# A minibinder against a VOC domain-containing protein

The target was a VOC domain-containing protein from Pseudomonadota.

Target sequence: MAIDHVSVGVTNIRRSKAFYDAALAPLGLAPVYPVEVNGQLVGVGYGEPNKPSFWIQLPINGQPASMGNGVHIAFRATTREAVDAFYLAAIELGGIEDGRPGLRTEYHPDYYGAFVRDPDGNKIEACSHLHE

Starting binder sequence: MSKNLSYEELLAAVDELAKEVKEAGVDNSGIRYQLQNLRQGVEEGGDIELLIDILDSIRRKFEEQQ

Here is the predicted structure of the unmutated complex.
């Protein structure tokens, strides 16, 4: 695996945790590392137990979080149903639609993907490459 | 509040905890990554009170896993 982990900055950690808990669960990523400082949640690592690979956090340098224009994170889904569930959960928890679930045959005959913006505008996607 | 530390003292404390984690053989990549992020925050001159509180948080997590 070429990418060890990814971290994105958020402005409201509780709001973003609610969003990502729901959106990432269909993809098999659980909140496995809450980062608490003086009783306040400041970050969350998602992934397999003891192996968080996706993080949300308040920036460690204390500066406001920002999204990067052109940054795009795609999560691998094992089924098209998981892509649909990712999308529906993300929209319900305050995400902004940026590409409804569907086949993207211009990429690959079996490519099925959905795109959303998280509450801070970070662009995320779930995609499946499997034939169904 | 944590006692006042210089950035040099804080960096040394981070490295000492990293050594303790390595010597204990704790298999938690989250702890290792949080120490790495903290070290970078110290080197960049972040809010020292926040950085100290983060160090304490990581130490507590490490101690829970021993």
């Amino acid at each position: 695996m070429a990418i060890d982990h990814v971290s994105v900055g958020v402005t409201n950690i509780r709001r973003s945790k609610a969003f990502y808990d729901a959106a990432l669960a269909p993809l098999g990523l659980a909140p496995v590392y809450p980062v608490e400082v003086n009783g306040q949640l400041v970050g969350v690592g998602y992934g397999e137990p003891n192996k968080p690979s996706f993080w949300i956090q308040l920036p460690i340098n204390g500066q406001p979080a920002s999204m990067g224009n052109g940054v795009h994170i795609a999560f691998r889904a094992t089924t098209r149903e998981a892509v649909d569930a990712f999308y529906l959960a993300a929209i319900e928890l305050g995400g902004i639609e940026d590409g409804r679930p569907g086949l993207r045959t211009e990429y690959h005959p079996d490519y099925y993907g959905a795109f959303v913006r998280d509450p801070d505008g970070n662009k995320i996607e779930a995609c499946s490459h499997l034939h169904e | 509040m944590s006692k006042n530390l210089s950035y040099e003292e804080l960096l040394a404390a981070v490295d000492e905890l990293a050594k303790e984690v390595k010597e204990a053989g704790v298999d938690n990549s989250g702890i290792r990554y949080q120490l790495q992020n903290l070290r970078q925050g110290v080197e960049e001159g972040g809010d020292i009170e926040l950085l100290i509180d983060i160090l304490d948080s990581i130490r507590r997590k490490f101690e829970e896993q021993q």

All structures and changes in binding described here were computed by a model that assesses predicted interfaces; none was measured.

## Helix 3 and the target's Y33–N38 stretch

The first variant, with the binder mutations D53A and I54Y, was expected to be a much stronger binder than the starting design. On helix 3, D53 had hydrogen-bonded to target N38, whereas alanine only grazed target V37 and N38. I54 had rested against target V37 and I60; tyrosine kept both and reached V42 too. Binder L38 also met target I60. Wider coverage of this nonpolar patch plausibly outweighed the lost hydrogen bond, though the mutations were not tested separately. Both were carried forward in the running best.

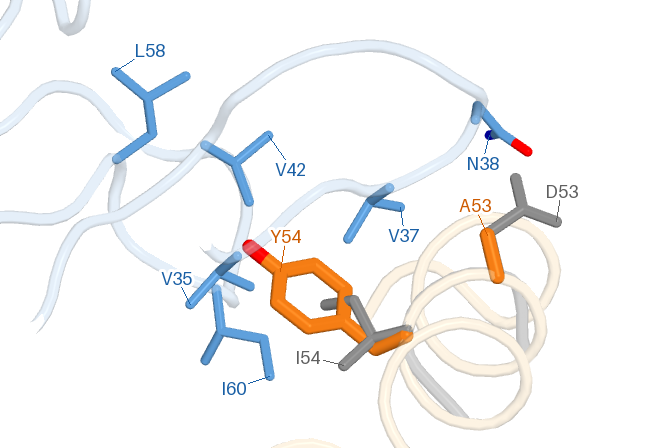
Binder I54Y and D53A near target V37, N38, V42 and I60, with old side chains in gray, new ones in orange and target residues in blue. These views use one predicted model apiece and draw its polar contacts as dashes; the text goes by what most predictions agree on, which may be fewer bonds.

I31M with K61N was predicted to weaken binding greatly. Binder I31 and K61 had both lain against target Y33. Methionine hardly reached that ring, and asparagine offered a hydrogen bond in place of packing. Binder N28 also lost its hold on target N50. One polar contact seemingly could not make up for these losses.

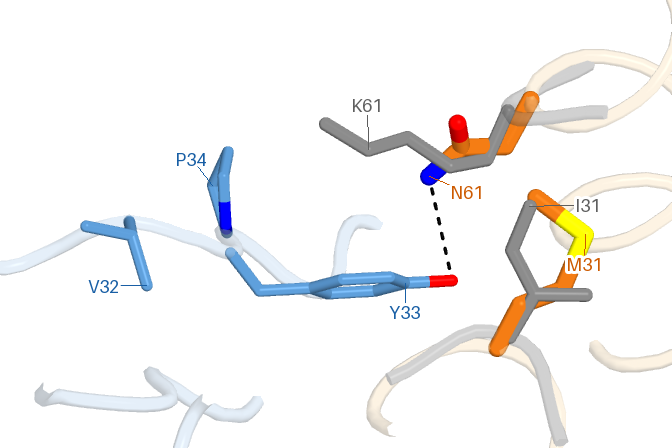
Binder K61N and I31M beside target V32, Y33 and P34.

Combining A53K with K61R was predicted to be damaging. The new lysine leaned on target N38, while arginine kept the packing on target Y33 and hydrogen-bonded to it and to the P34 backbone. Elsewhere, however, binder N28 and Q34 stopped packing against target N50 and W55, respectively, and binder R60 lost a hydrogen bond to the target E36 backbone. The local gains may have cost the interface its wider fit.

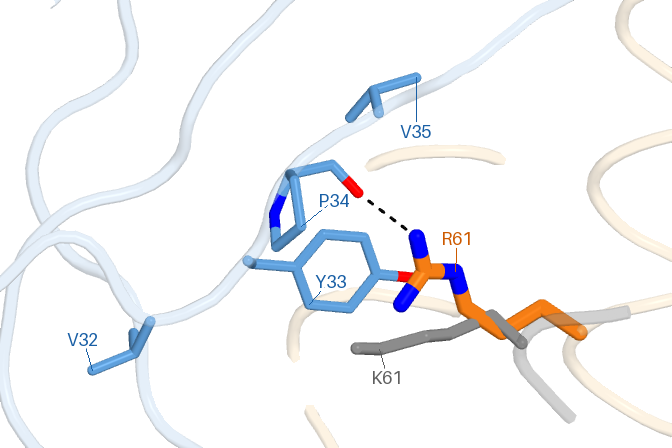
Binder K61R with target Y33, P34 and V35.

## Helix 2, its preceding loop and the adjoining helix

The G30N and Y33F variant was expected to be a much weaker binder than the running best. Binder G30 had sat lightly against target Y33, N50, P52 and W55, and the binder's own Y33 had packed against target H5 and W55. The variant could not be placed reliably on the target, so its contacts offered no explanation. Crowding is one possibility, since glycine fits where a side chain may not.

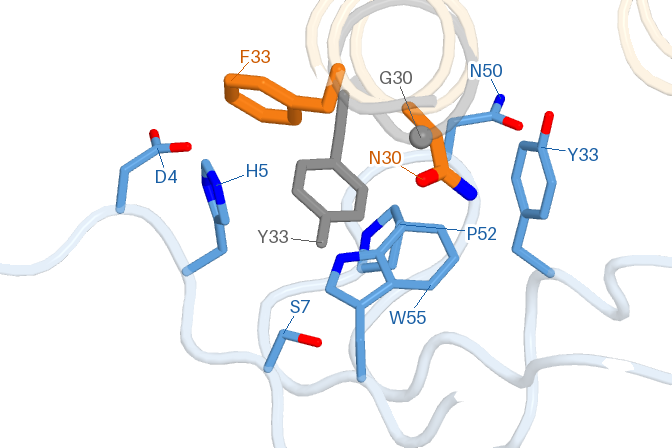
Binder Y33F and G30N, laid onto the earlier design's pose, near target H5, Y33, N50, P52 and W55.

D27E and Y54V together were predicted to weaken binding sharply. Either acidic residue at binder position 27 only brushed target N50. Valine at 54 still met target V37 and I60 but fell short of V42, and binder L38 came away from target I60. The hydrogen bond from binder N28 to target N50 also disappeared. Reduced coverage of the nonpolar patch probably contributed.

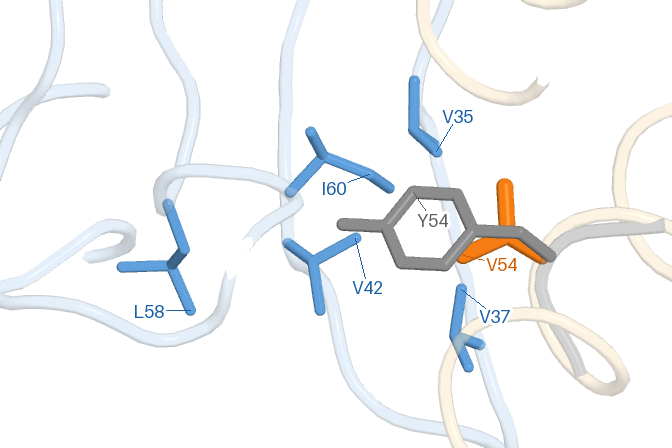
Binder Y54V among target V35, V37, V42, L58 and I60.

Pairing Y54V with Y33F was predicted to be damaging. Phenylalanine kept the contacts with target H5 and W55 and added S7 and Q57. Yet valine again missed target V42, binder L38 again left target I60, and binder S29 lost a hydrogen bond to the target N50 backbone. Because the phenylalanine remained well packed, the smaller residue at 54 was the likelier cause.

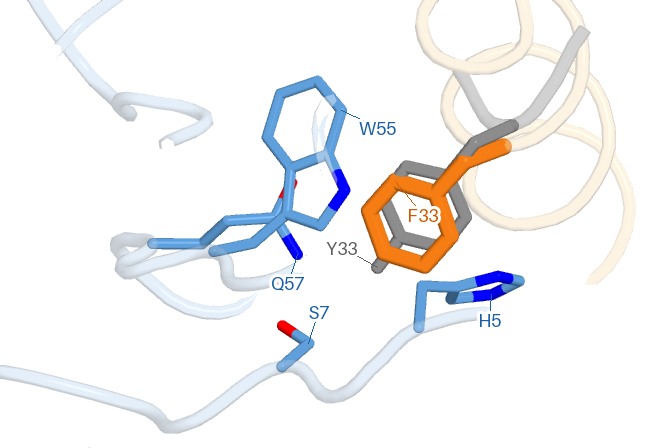
Binder Y33F facing target H5, S7, W55 and Q57.

A variant carrying D27A and L51A was expected to be a weaker binder. Binder position 27 stayed at the fringe of target N50, but shortening L51 removed its packing against target I60. Binder Q34 and E44 gained hydrogen bonds to target Q57 and N61, respectively, while binder N28 lost its bond to target N50. The new polar contacts apparently did not compensate.

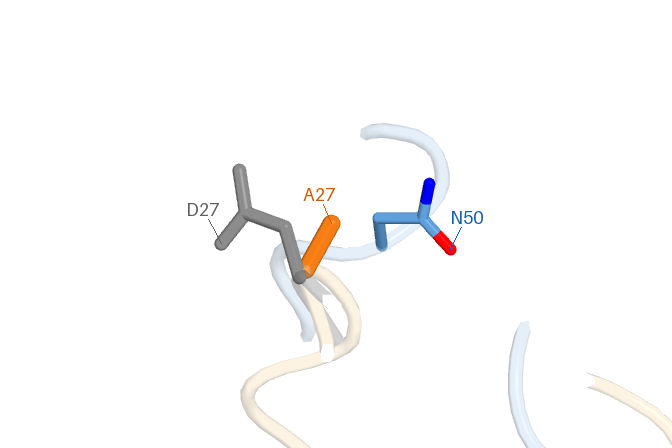
Binder D27A next to target N50.

Q34M with N37Q was predicted to weaken binding. Binder Q34 had touched target Y33, V35 and W55; methionine kept only the first two. At binder position 37, packing against target I60 gave way to a hydrogen bond with target Q57. Despite gains elsewhere on helix 2, binder N28 and S29 each lost a hydrogen bond to target N50, suggesting that the tip of the helix had loosened.

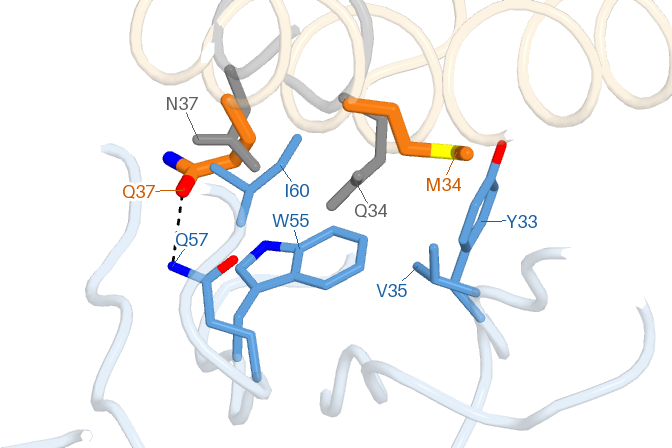
Binder Q34M and N37Q with target Y33, V35, W55, Q57 and I60.

Introducing S29K and K61G was predicted to be damaging. Lysine at 29 lost one of serine's hydrogen bonds to target N50 but kept the one between backbones, formed a salt bridge with target D4 and lay against target K51. Glycine at 61 gave up the contact with target Y33, and binder R60 lost its bond to the target E36 backbone. Glycine also tends to destabilize helices, so losses on helix 3 may have outweighed the salt bridge.

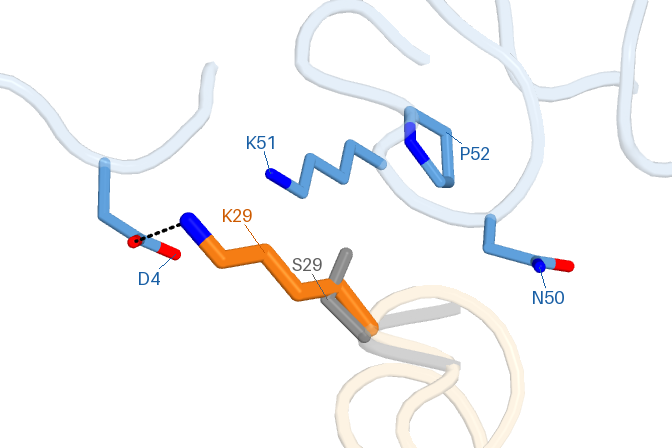
Binder S29K near target D4, N50, K51 and P52.

## The two helices along the target's strands

Y33I plus S57V was predicted to weaken binding substantially. Isoleucine still contacted target H5 and W55, though without a flat aromatic face. Valine met target V37 but could not reproduce serine's hydrogen bond to the target E36 backbone. Binder R60 lost its bond to that backbone too, as did binder N28 to target N50. Either the missing ring or the missing hydrogen bonds could have been responsible.

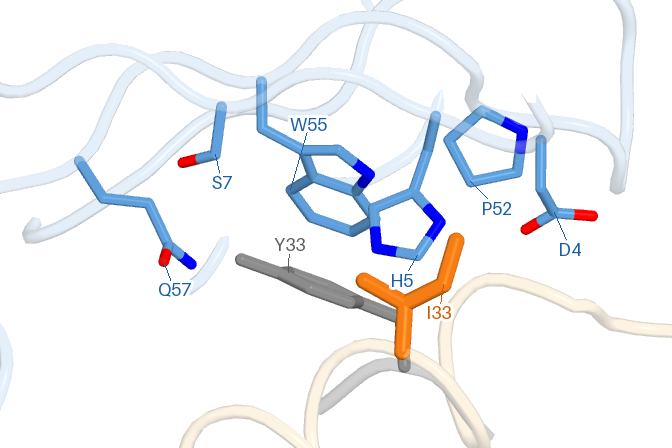
Binder Y33I beside target H5, S7, W55 and Q57.

With N28D and I31W, the design was expected to be a far weaker binder. Aspartate made no lasting contact where asparagine had hydrogen-bonded to and packed against target N50. Tryptophan, for all its size, only skimmed target Y33, against which isoleucine had fitted. The backbone bond between binder S29 and target N50 vanished while new bonds formed to target N61, which suggested that the binder had shifted.

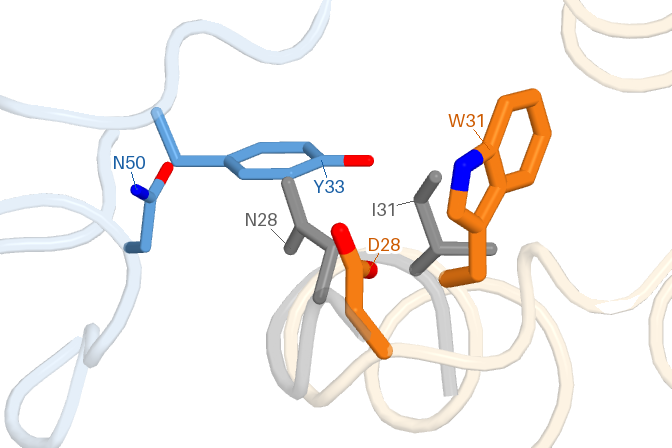
Binder N28D and I31W with target Y33 and N50.

Y54Q and K61E were predicted to be severely damaging together. They replaced the ring that covered target V37, V42 and I60 with a polar amide, and reversed the charge of the residue lying on target Y33. No dependable bound arrangement emerged, so disruption of these two packing sites could only be inferred.

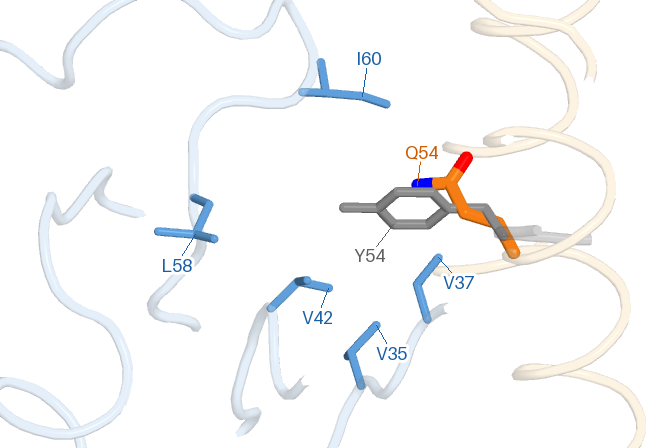
Binder Y54Q near target V35, V37, V42, L58 and I60.

L50Y with S57D was predicted to strengthen binding greatly. Binder L50 had scarcely reached target V37 and I60, whereas tyrosine settled against V37 and V42. Aspartate at 57 preserved the hydrogen bond to the target E36 backbone and added packing against that residue, despite their like charges. Binder I31 and Q34 gained hydrogen bonds to target Y33 while giving up some packing. A second ring on the nonpolar patch is a plausible explanation, but neither mutation was isolated. Both joined the running best.

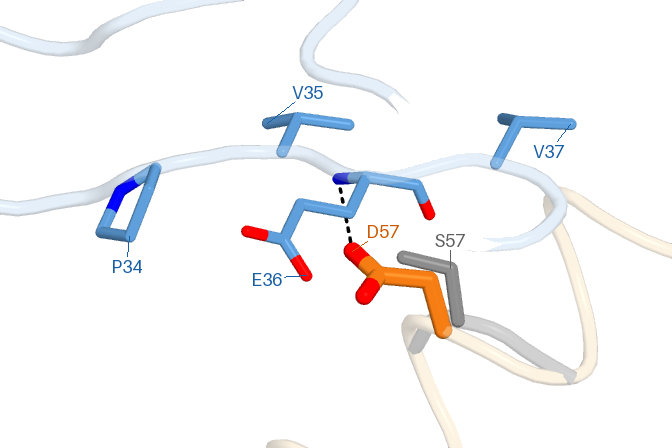
Binder S57D alongside target P34, V35, E36 and V37.

## The loop and helix tip beside target N50

Against this new running best, N28W with G30V was predicted to be highly damaging. Tryptophan lost asparagine's hydrogen bond to target N50 and found no stable partner. Valine pressed against target Y33, P52 and W55, but the hydrogen bonds from binder I31 to target Y33 and from binder Y33 to target S7 were lost. As with G30N, a side chain here may have pushed helix 2 out of place.

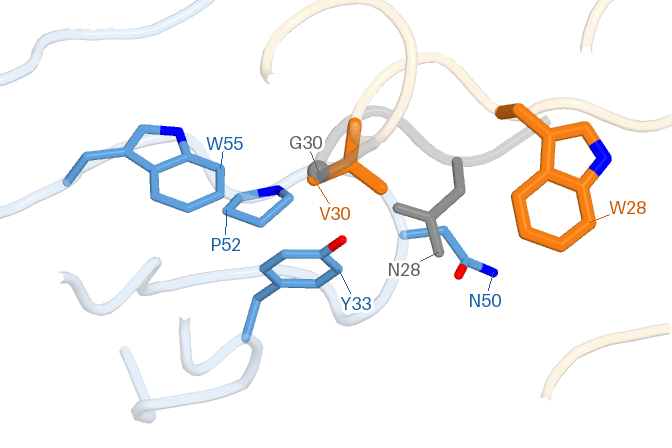
Binder G30V and N28W among target Y33, N50, P52 and W55.

D27E and S29E were predicted to be tolerated, leaving binding about the same. Binder E27 just reached target N50. Binder E29 kept the backbone-to-backbone bond with target N50, lost serine's other bond and packed against target N50 and K51, but lay near the like-charged target D4. Target E36 gained a salt bridge with binder R60 while sitting close to the charge of binder D57. These effects may have cancelled, and the running best stayed unchanged.

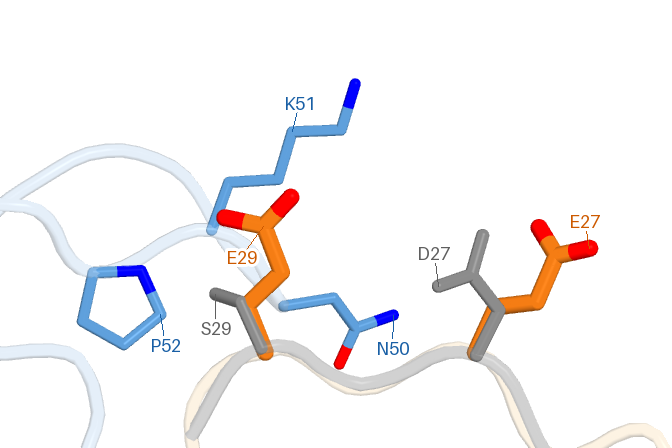
Binder S29E and D27E near target N50, K51 and P52.

The S29E and Y33F variant was expected to bind about as well as the running best. Glutamate gave up both hydrogen bonds to target N50 and rested on target K51. Phenylalanine lost tyrosine's hydrogen bond to target S7 but still packed against H5, S7 and W55, suggesting that the ring mattered more than its hydroxyl. Neither mutation was kept.

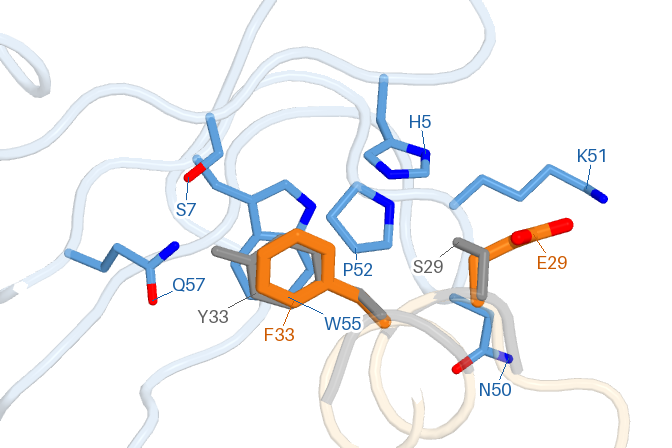
Binder Y33F and S29E with target H5, S7, N50, K51 and W55.

## The whole interface

The best design overall carried L50Y, D53A, I54Y and S57D. Its interface was predicted with confidence, and it was expected to be a much stronger binder than the starting design.

Final binder sequence: MSKNLSYEELLAAVDELAKEVKEAGVDNSGIRYQLQNLRQGVEEGGDIEYLIAYLDDIRRKFEEQQ

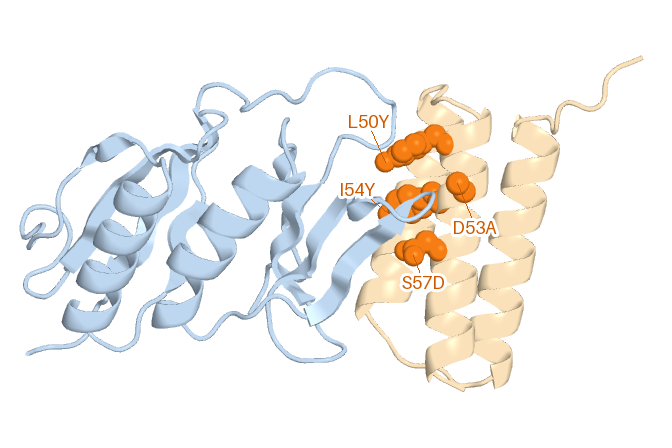
The final complex, with the target in pale blue, the binder in pale orange and side chains that differ from the start as orange spheres.

The predictions favored broad coverage of the target's nonpolar patch at V35, V37, V42 and I60, using tyrosines at binder positions 50 and 54 and leucine at 51. Nearby on the binder, they favored a small alanine at 53, a polar residue at 57 that could hydrogen-bond to the target E36 backbone, and lysine at 61 lying against target Y33.

Around helix 2, the preferred binder had asparagine at 28 bonded to target N50, glycine at 30, and an aromatic ring at 33 against target H5 and W55. It also retained I31 and Q34 beside target Y33, and N37 beside target Q57 and I60. Binder positions 27 and 29 could accept glutamate.

The predictions argued against shrinking binder residues 51, 54 or 61, adding bulk at 30 or 31, or trading N28's hydrogen bond for contacts elsewhere. Because every variant changed two residues, these preferences for individual positions remain inferences.